# Minibinder design against a bifunctional nuclease family protein

The target is a bifunctional nuclease family protein from the Terrabacteria group.

Target sequence: MKRRTLIAGAASVAGLAAANQVLAQPGAVPTDAQAAKPDFVEATVETIYDAIYKAEGGGETTSPVLILKARDEERYLPIWIGAPESISISMGLENTRKARPMSHDLKAELVKALQGRVQVVTVRYEPQDNIFYAAIKVVSNGVETEVDSRPSDAIALALRVKAPILVASDLMKQTSLDEVKAEFRKK

Starting binder: QEEEEEELEEDLASAKYMKRRLEKVVKNKNVDPEEREHARGQARWYQKIIDRTRRRLRRLRRRR

The two are predicted to dock like this:
Amino acid sequence: MKRRTLIAGAASVAGLAAANQVLAQPGAVPTDAQAAKPDFVEATVETIYDAIYKAEGGGETTSPVLILKARDEERYLPIWIGAPESISISMGLENTRKARPMSHDLKAELVKALQGRVQVVTVRYEPQDNIFYAAIKVVSNGVETEVDSRPSDAIALALRVKAPILVASDLMKQTSLDEVKAEFRKK
Amino acid sequence: QEEEEEELEEDLASAKYMKRRLEKVVKNKNVDPEEREHARGQARWYQKIIDRTRRRLRRLRRRR
Repeated sequence: MKRRTLIAGAASVAGLAAANQVLAQPGAVPTDAQAAKPDFVEATVETIYDAIYKAEGGGETTSPVLILKARDEERYLPIWIGAPESISISMGLENTRKARPMSHDLKAELVKALQGRVQVVTVRYEPQDNIFYAAIKVVSNGVETEVDSRPSDAIALALRVKAPILVASDLMKQTSLDEVKAEFRKK
Repeated sequence: QEEEEEELEEDLASAKYMKRRLEKVVKNKNVDPEEREHARGQARWYQKIIDRTRRRLRRLRRRR
């Protein structure tokens, strides 16, 4: 068997570090604990916008942009996502239950059926792969594990189960919602 | 204020870093075209942040 356990243990540890500037990881703790900046901030989904651009065939097409806002700050992060995930996130924001559950609804129910709970999701940028990366921390029977995910999937799940969303603080930039809107609606 | 200036310098540095990383994605033919287009949009947003942050730093420094 390969040993690639992400490493699930390692992902767990990484997730603990991510969720846990409150901290199980000794090497990450700043020596001035009261002045330490958090590596992560709690964020909410502010809204989803469409970027509009011309397709090669002359028609117009859109690409959804998820807007994350830091709690208590005017700091934002836009993330481009796929259309199905944007619909799922929009439904999660509305807190609506459909007669037919979507894939993320099923995922939430499976976690519950396995007696698990989504404790937190985290979003960061992974420099080695140059991608935005999310981790979903699940607790079941006192055991914490992390599942790798796209940010869109993790956020869709978090909205359904009411889990906090944490974003690496260096990704959140000071600006205003109006300036974010101006950038993404004008293509 | 010195704290505001330091925060703006940190935002500027990290925005420049992110833009450089995203531009590598834009140029990487092994990345799906949709992901490359998303990275292009994201890089453009970081450029706007860079421009805004530079203007704010100039305003703070003019008071000297």

All structures and outcomes described here were predicted by a model, and none was measured experimentally.

## The contacts around target W80 and Y125

The first mutant, H38->D, was a poorer predicted binder than the starting design, which remained the baseline. On the binder's second helix, H38 hydrogen-bonded to target S63 and lay against target W80. Aspartate kept both interactions, so the contacts did not explain the decline, although a carboxylate may suit the tryptophan surface less well than a ring.

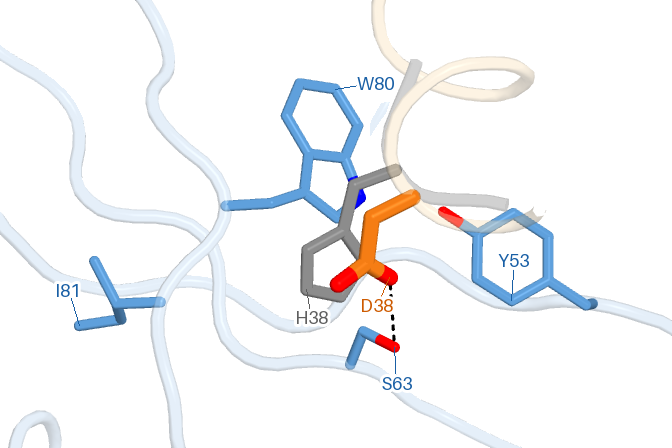
H38->D beside target S63, W80 and I81, with the old side chain in gray, the new one in orange and target residues in blue. Throughout, dashed lines are the polar contacts of just the one model drawn; the text follows the consensus of the predictions, so the two can differ.

The predicted effect of D11->L + R21->E, both on the first helix, was strongly negative. D11 had formed a salt bridge with target R75, while R21 had rested on target Y125 and hydrogen-bonded to N130 and the P127 backbone. The mutant could not be placed reliably on the target. Removing one charge and reversing another plausibly weakened both sites.

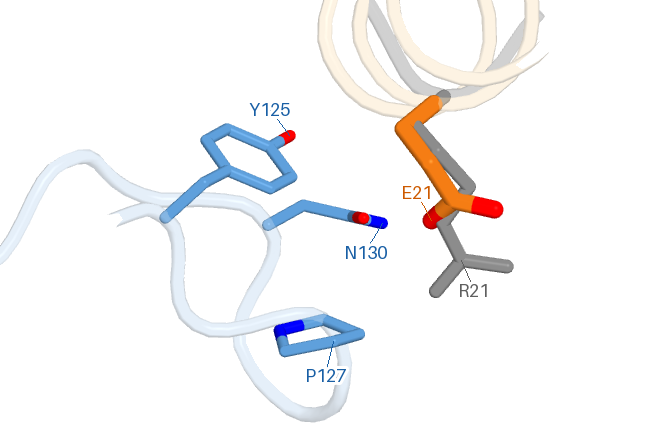
R21->E overlaid on the baseline pose, with target Y125, P127 and N130.

D11->E + R21->G + R44->E gave a poorer predicted binder. The longer E11 lay against target K173 instead of pairing with R75, and G21 only grazed target Y125 and N130. Position 44 had no stable contact in either form. Binder Y17 moved onto target Y125 and P127, but apparently did not make up for the lost polar interactions.

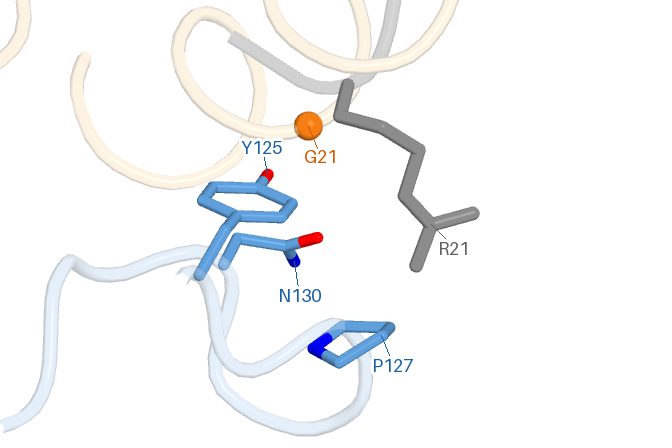
R21->G with target Y125, P127 and N130.

M18->W + H38->W + W45->R was a much poorer predicted binder, with no dependable binding arrangement. M18 had nestled against target Y125, F132 and L171, and W45 had covered target P78 and F184. Tryptophan might have crowded position 18 or 38, and arginine brought charge to a hydrophobic patch, but these possibilities could not be separated.

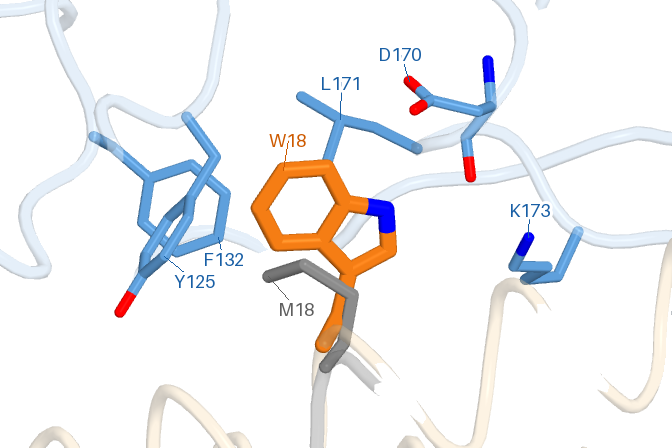
M18->W overlaid on the baseline pose, with target Y125, F132 and L171.

## The surface around target L171 and K173

For E10->K + K24->E + Y46->F, the predicted effect was strongly negative. Reversing the charge at position 10 removed a salt bridge to target K37, while position 24 remained at the fringe of target N130. Y46 had leaned on target K173, but F46 merely brushed P78 and Q174. The binder shifted, also losing the D11 salt bridge and the S14 hydrogen bond to target K173, so the damage extended beyond the mutated sites.

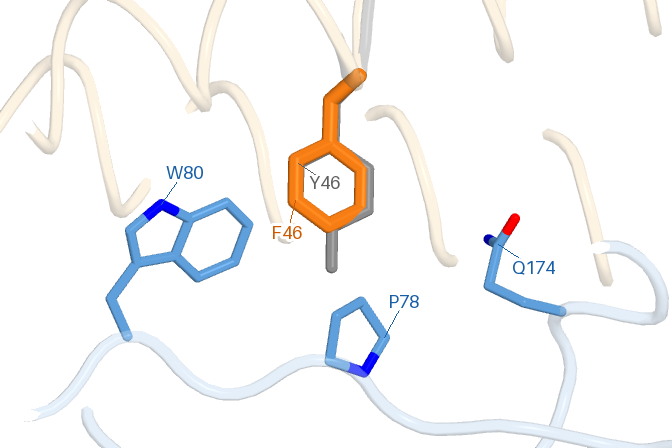
Y46->F with target P78, W80 and Q174, the old binder overlaid on the new pose.

M18->S alone made a much poorer predicted binder. Methionine had reached target Y125, F132 and L171, whereas serine made only glancing contact with D170. Binder D11 also lost target R75, and new hydrogen bonds from H38 and R52 did not compensate. A small polar side chain probably left this hydrophobic patch uncovered.

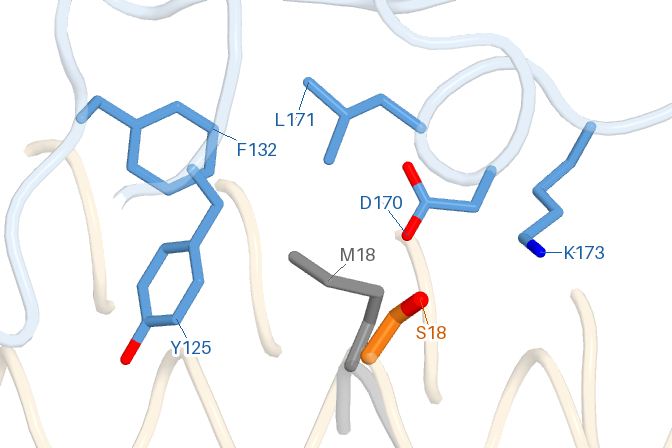
M18->S with target Y125, F132, D170 and L171.

## The binder loop and its neighboring helices

The predicted effect of K16->E + V31->R was positive, and this mutant became the baseline. Position 16 made no lasting target contact before or after. In the loop between the helices, V31 had none either, but arginine reached the backbone of target D129 and N130 and formed hydrogen bonds there. Binder D11 also picked up target K173 and the Q174 backbone, while H38 lost its bond to target S63. The loop contact was the likeliest source of the gain, though neither mutation was tested alone.

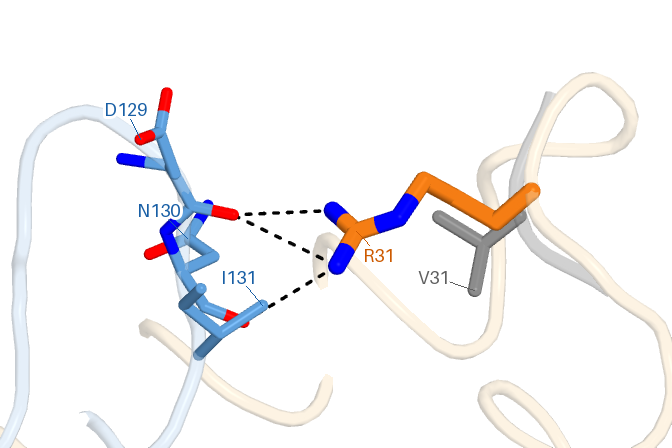
V31->R with target D129, N130 and I131.

S14->L + M18->S + E34->K produced a much poorer predicted binder that lacked a convincing pose. Leucine could not supply the hydrogen bonds S14 had made to target K173 and the D170 backbone, and E34 had only skimmed target G82. Since M18->S had been very costly alone, it may have accounted for much of the loss.

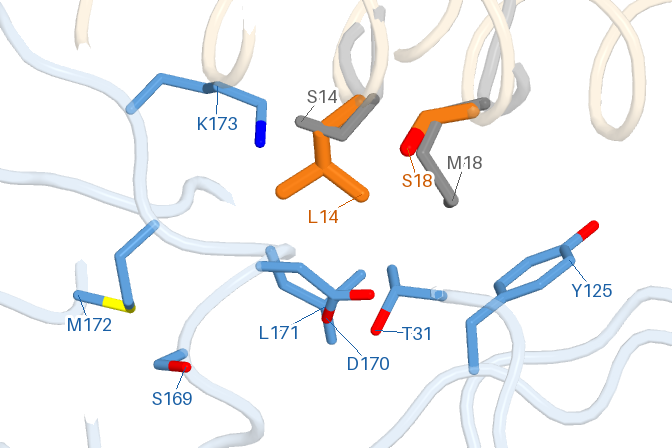
S14->L + M18->S overlaid on the baseline pose, with target Y125, D170, L171 and K173.

With H38->F, the predicted effect was negative. Histidine in this baseline packed against target W80 and I81, and phenylalanine did the same. The contacts offered no explanation, but a more hydrophobic ring was evidently not enough to help in this setting.

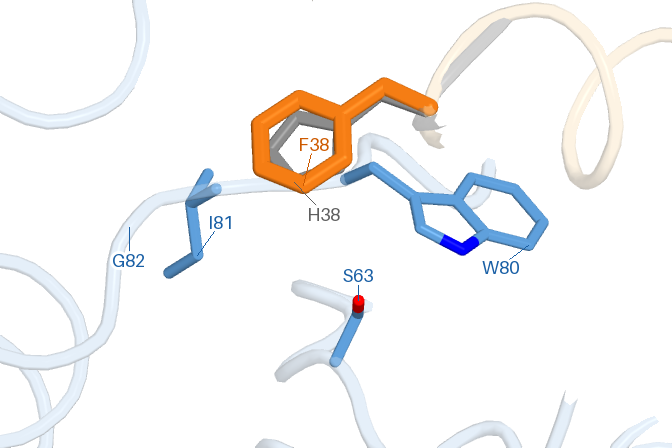
H38->F with target S63, W80, I81 and G82.

M18->F gave a better predicted binder and was carried into the baseline. The ring kept methionine's contacts with target Y125 and L171 and traded F132 for D170. Binder Y17 settled against target Y125 and binder Y46 gained a hydrogen bond to the target L171 backbone, although the E10 salt bridge disappeared. Together with the serine result, this suggested that the patch favored a substantial nonpolar side chain, with a rigid ring fitting better than a flexible chain.

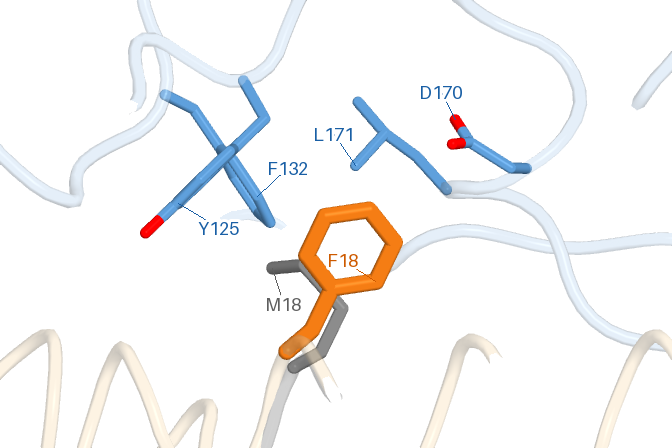
M18->F with target Y125, F132, D170 and L171.

The predicted effect of S14->Y + V25->Y was strongly negative. Y14 gave up serine's hydrogen bonds to target D170 and K173 and met target P30 instead. Y25 extended valine's contact with target N130 to I131. The binder moved, and D11 lost its hold on target R75, K173 and Q174. Tyrosine was probably too large for the close approach at position 14, though Y25 could have contributed.

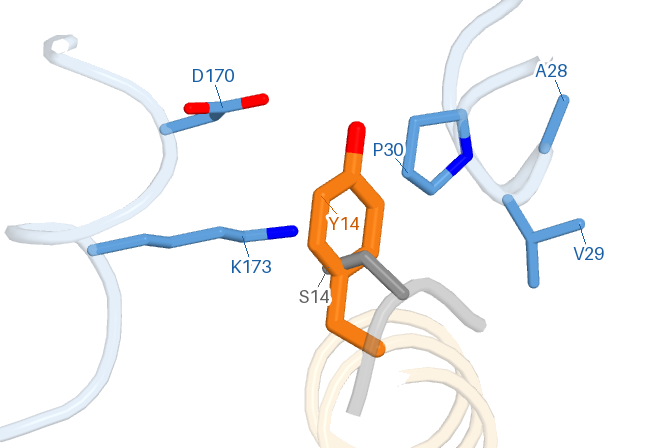
S14->Y with target P30, D170 and K173.

## The second helix and target residues P78 and K173 to F184

E34->A + Y46->H was a poorer predicted binder. Alanine removed only a marginal contact with target G82. Y46 had both packed on target K173 and hydrogen-bonded to the L171 backbone, and histidine did neither, probably for lack of reach. Neighboring binder W45 also slipped off target L77 and K173 while gaining T175.

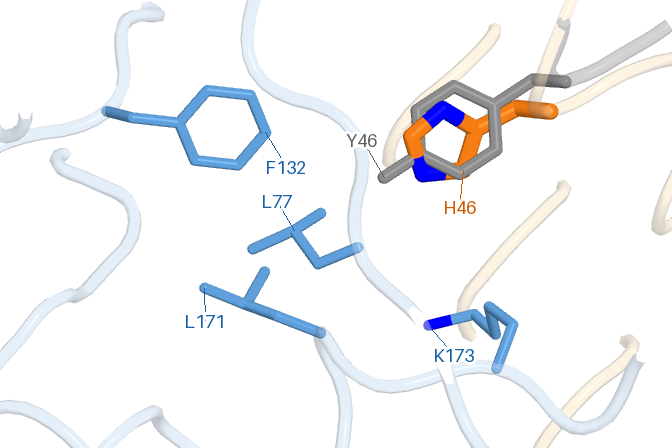
Y46->H with target L77, F132, L171 and K173.

The predicted effect of I49->Y + R52->K was about neutral, and the baseline stayed. Y49 kept isoleucine's contact with target K173 and added packing and a backbone hydrogen bond at Q174. K52 paired with target E183, where arginine had paired with E179. These new interactions may have been offset by losses elsewhere, including the bond from binder Y46 to target L171.

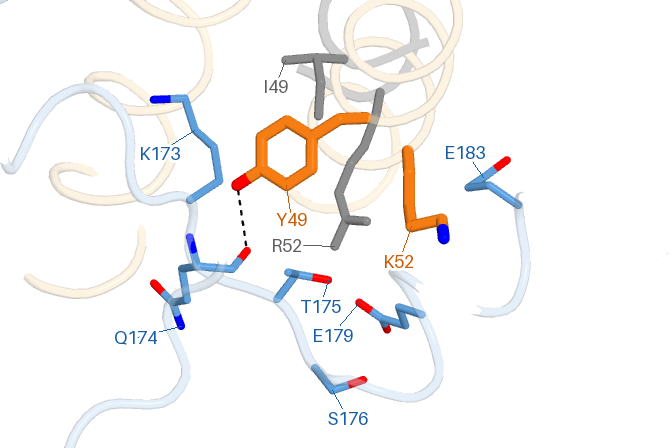
I49->Y + R52->K with target K173, Q174, E179 and E183.

Y17->W + W45->V + R52->S yielded a much poorer predicted binder, and no reliable complex emerged. Y17 had rested on target Y125, R52 had paired with target E179, and W45 had spanned target L77, P78, W80, K173 and F184. Valine could hardly cover that broad surface and serine could not form the salt bridge, so either might have driven the decline, as might the bulkier W17.

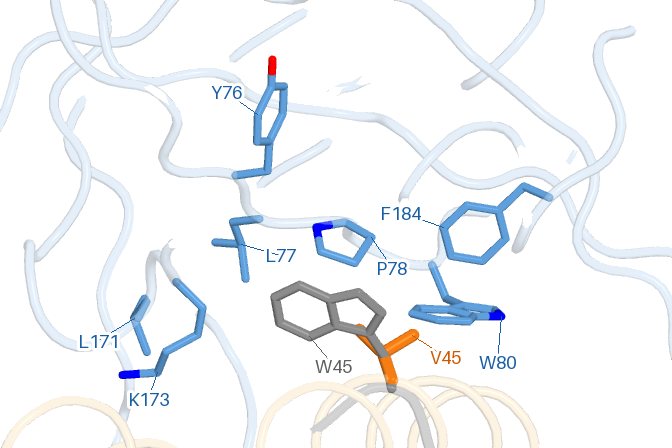
W45->V overlaid on the baseline pose, with target L77, P78, W80, K173 and F184.

For A15->Q + W45->I, the predicted effect was again strongly negative, with the binder's position left uncertain. A15 had sat against target K173, where glutamine may have lacked room. Isoleucine preserved hydrophobic character at position 45 but not the wide, flat face of tryptophan. The recurring losses pointed to a need for that ring, although W45 was never replaced alone.

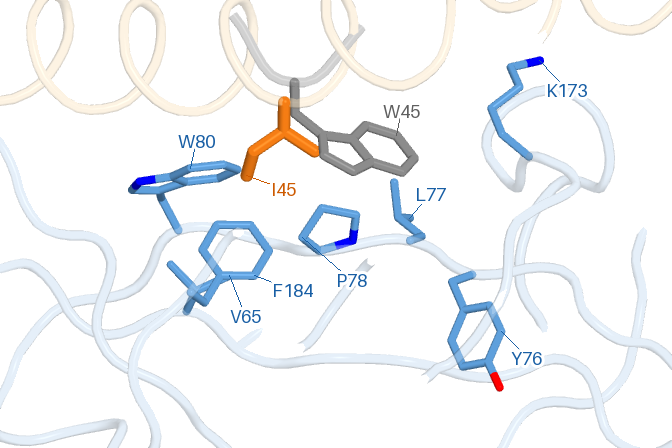
W45->I overlaid on the baseline pose, with target L77, P78, W80 and F184.

## The target's N130 loop and S63 strand

E7->D + A15->V + R21->E was a much poorer predicted binder. Position 7 had no persistent contact either way, and V15 still touched target K173. E21 retained packing on target Y125 and a hydrogen bond to N130, but lost arginine's bonds to Y125 and the P127 backbone. Binder W45, Y46 and I49 also shed contacts. Glutamate's shorter reach and opposite charge likely mattered, and the larger V15 may have disturbed the nearby second helix.

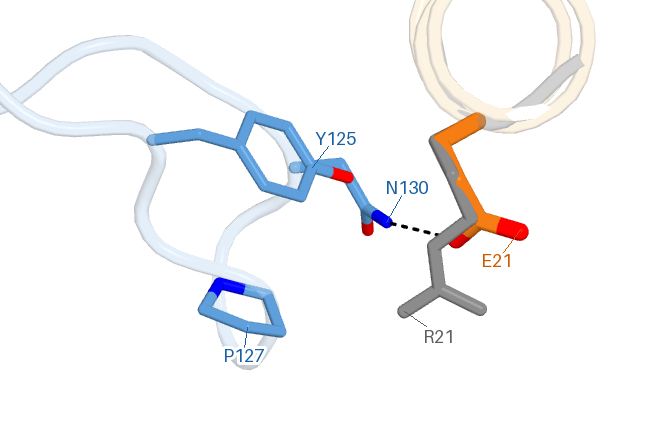
R21->E with target Y125, P127 and N130.

The predicted effect of V25->F + R31->A + H38->D was strongly negative, and the model found no credible placement. V25 had packed on target N130, where phenylalanine may have been too bulky. Alanine could not replace the bond from R31 to the target D129 backbone, and the aspartate beside target W80 had already been unfavorable alone.

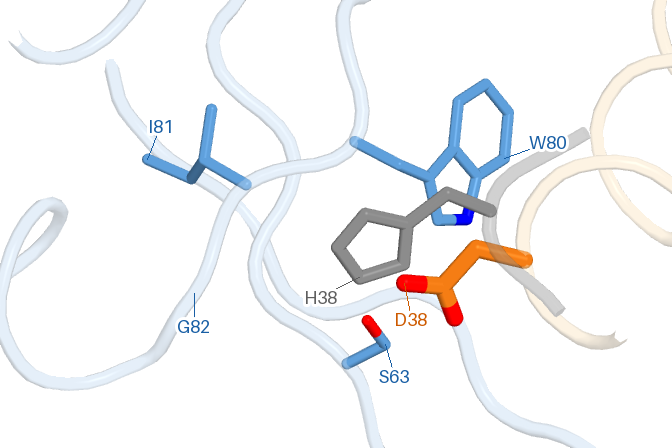
H38->D overlaid on the baseline pose, with target S63, W80 and I81.

Y17->F + E37->H + H38->F made a better predicted binder and became the baseline. F17 kept the contact with target Y125, and F38 kept those with target W80 and I81. The clearest change came at position 37: glutamate had scarcely reached target Y53, while histidine packed against Y53 and S63 and hydrogen-bonded to S63. Binder V25 gained target I131 and binder R52 gained a salt bridge to target E183, though R21 lost its bond to the target P127 backbone. Because H38->F alone had hurt an earlier baseline, H37 was a plausible source of the gain, but it was not isolated.

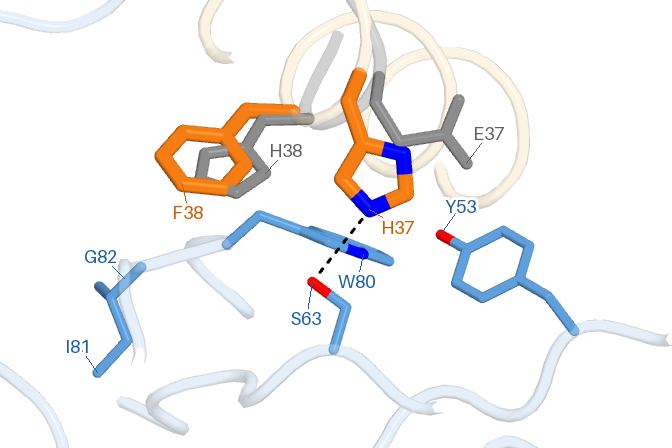
E37->H + H38->F with target Y53, S63, W80 and I81.

## What the target wants from a binder

The best design combined K16->E + Y17->F + M18->F + V31->R + E37->H + H38->F. It was a much better predicted binder than the starting design, with a confidently modelled interface.

Final binder: QEEEEEELEEDLASAEFFKRRLEKVVKNKNRDPEERHFARGQARWYQKIIDRTRRRLRRLRRRR

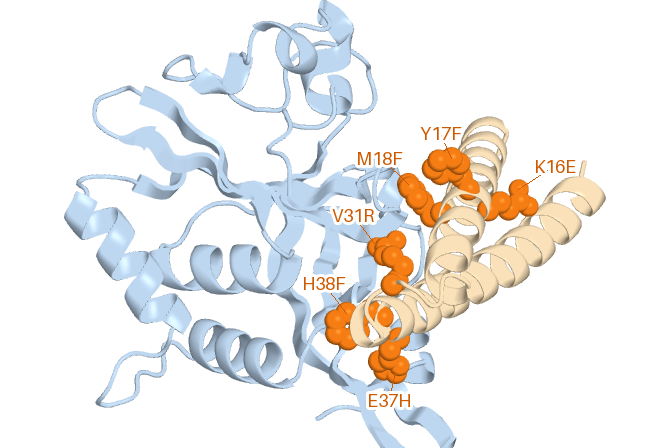
The final complex, with the target in pale blue, the binder in pale orange and side chains that differ from the start as orange spheres.

The predictions favored aromatic side chains on both helices. The firmest evidence was for phenylalanine at binder position 18, against target Y125 and L171. Tryptophan at 45 covered the patch around target P78 and F184, and tyrosine at 46 could both lean on target K173 and reach the L171 backbone. F17 on target Y125, H37 on target Y53 and S63, and F38 on target W80 and I81 were favored as a set.

Around these rings, the predictions favored arginine at binder positions 21 and 31 for the target's D129 and N130 loop, aspartate at 11 facing target R75, and a basic residue at 52 facing target E179 and E183. Small residues appeared to suit positions 14 and 15 beside target K173, with serine supplying a hydrogen bond. Binder Q42, which bonded to the target P78 backbone and packed on W80 and F132, was never varied.

The clearest things to avoid were serine at 18 and aspartate at 38, each unfavorable alone. On evidence from combined mutations only, the predictions also argued against replacing R21, W45 or Y46 and against adding bulk at 14, 15 or 25.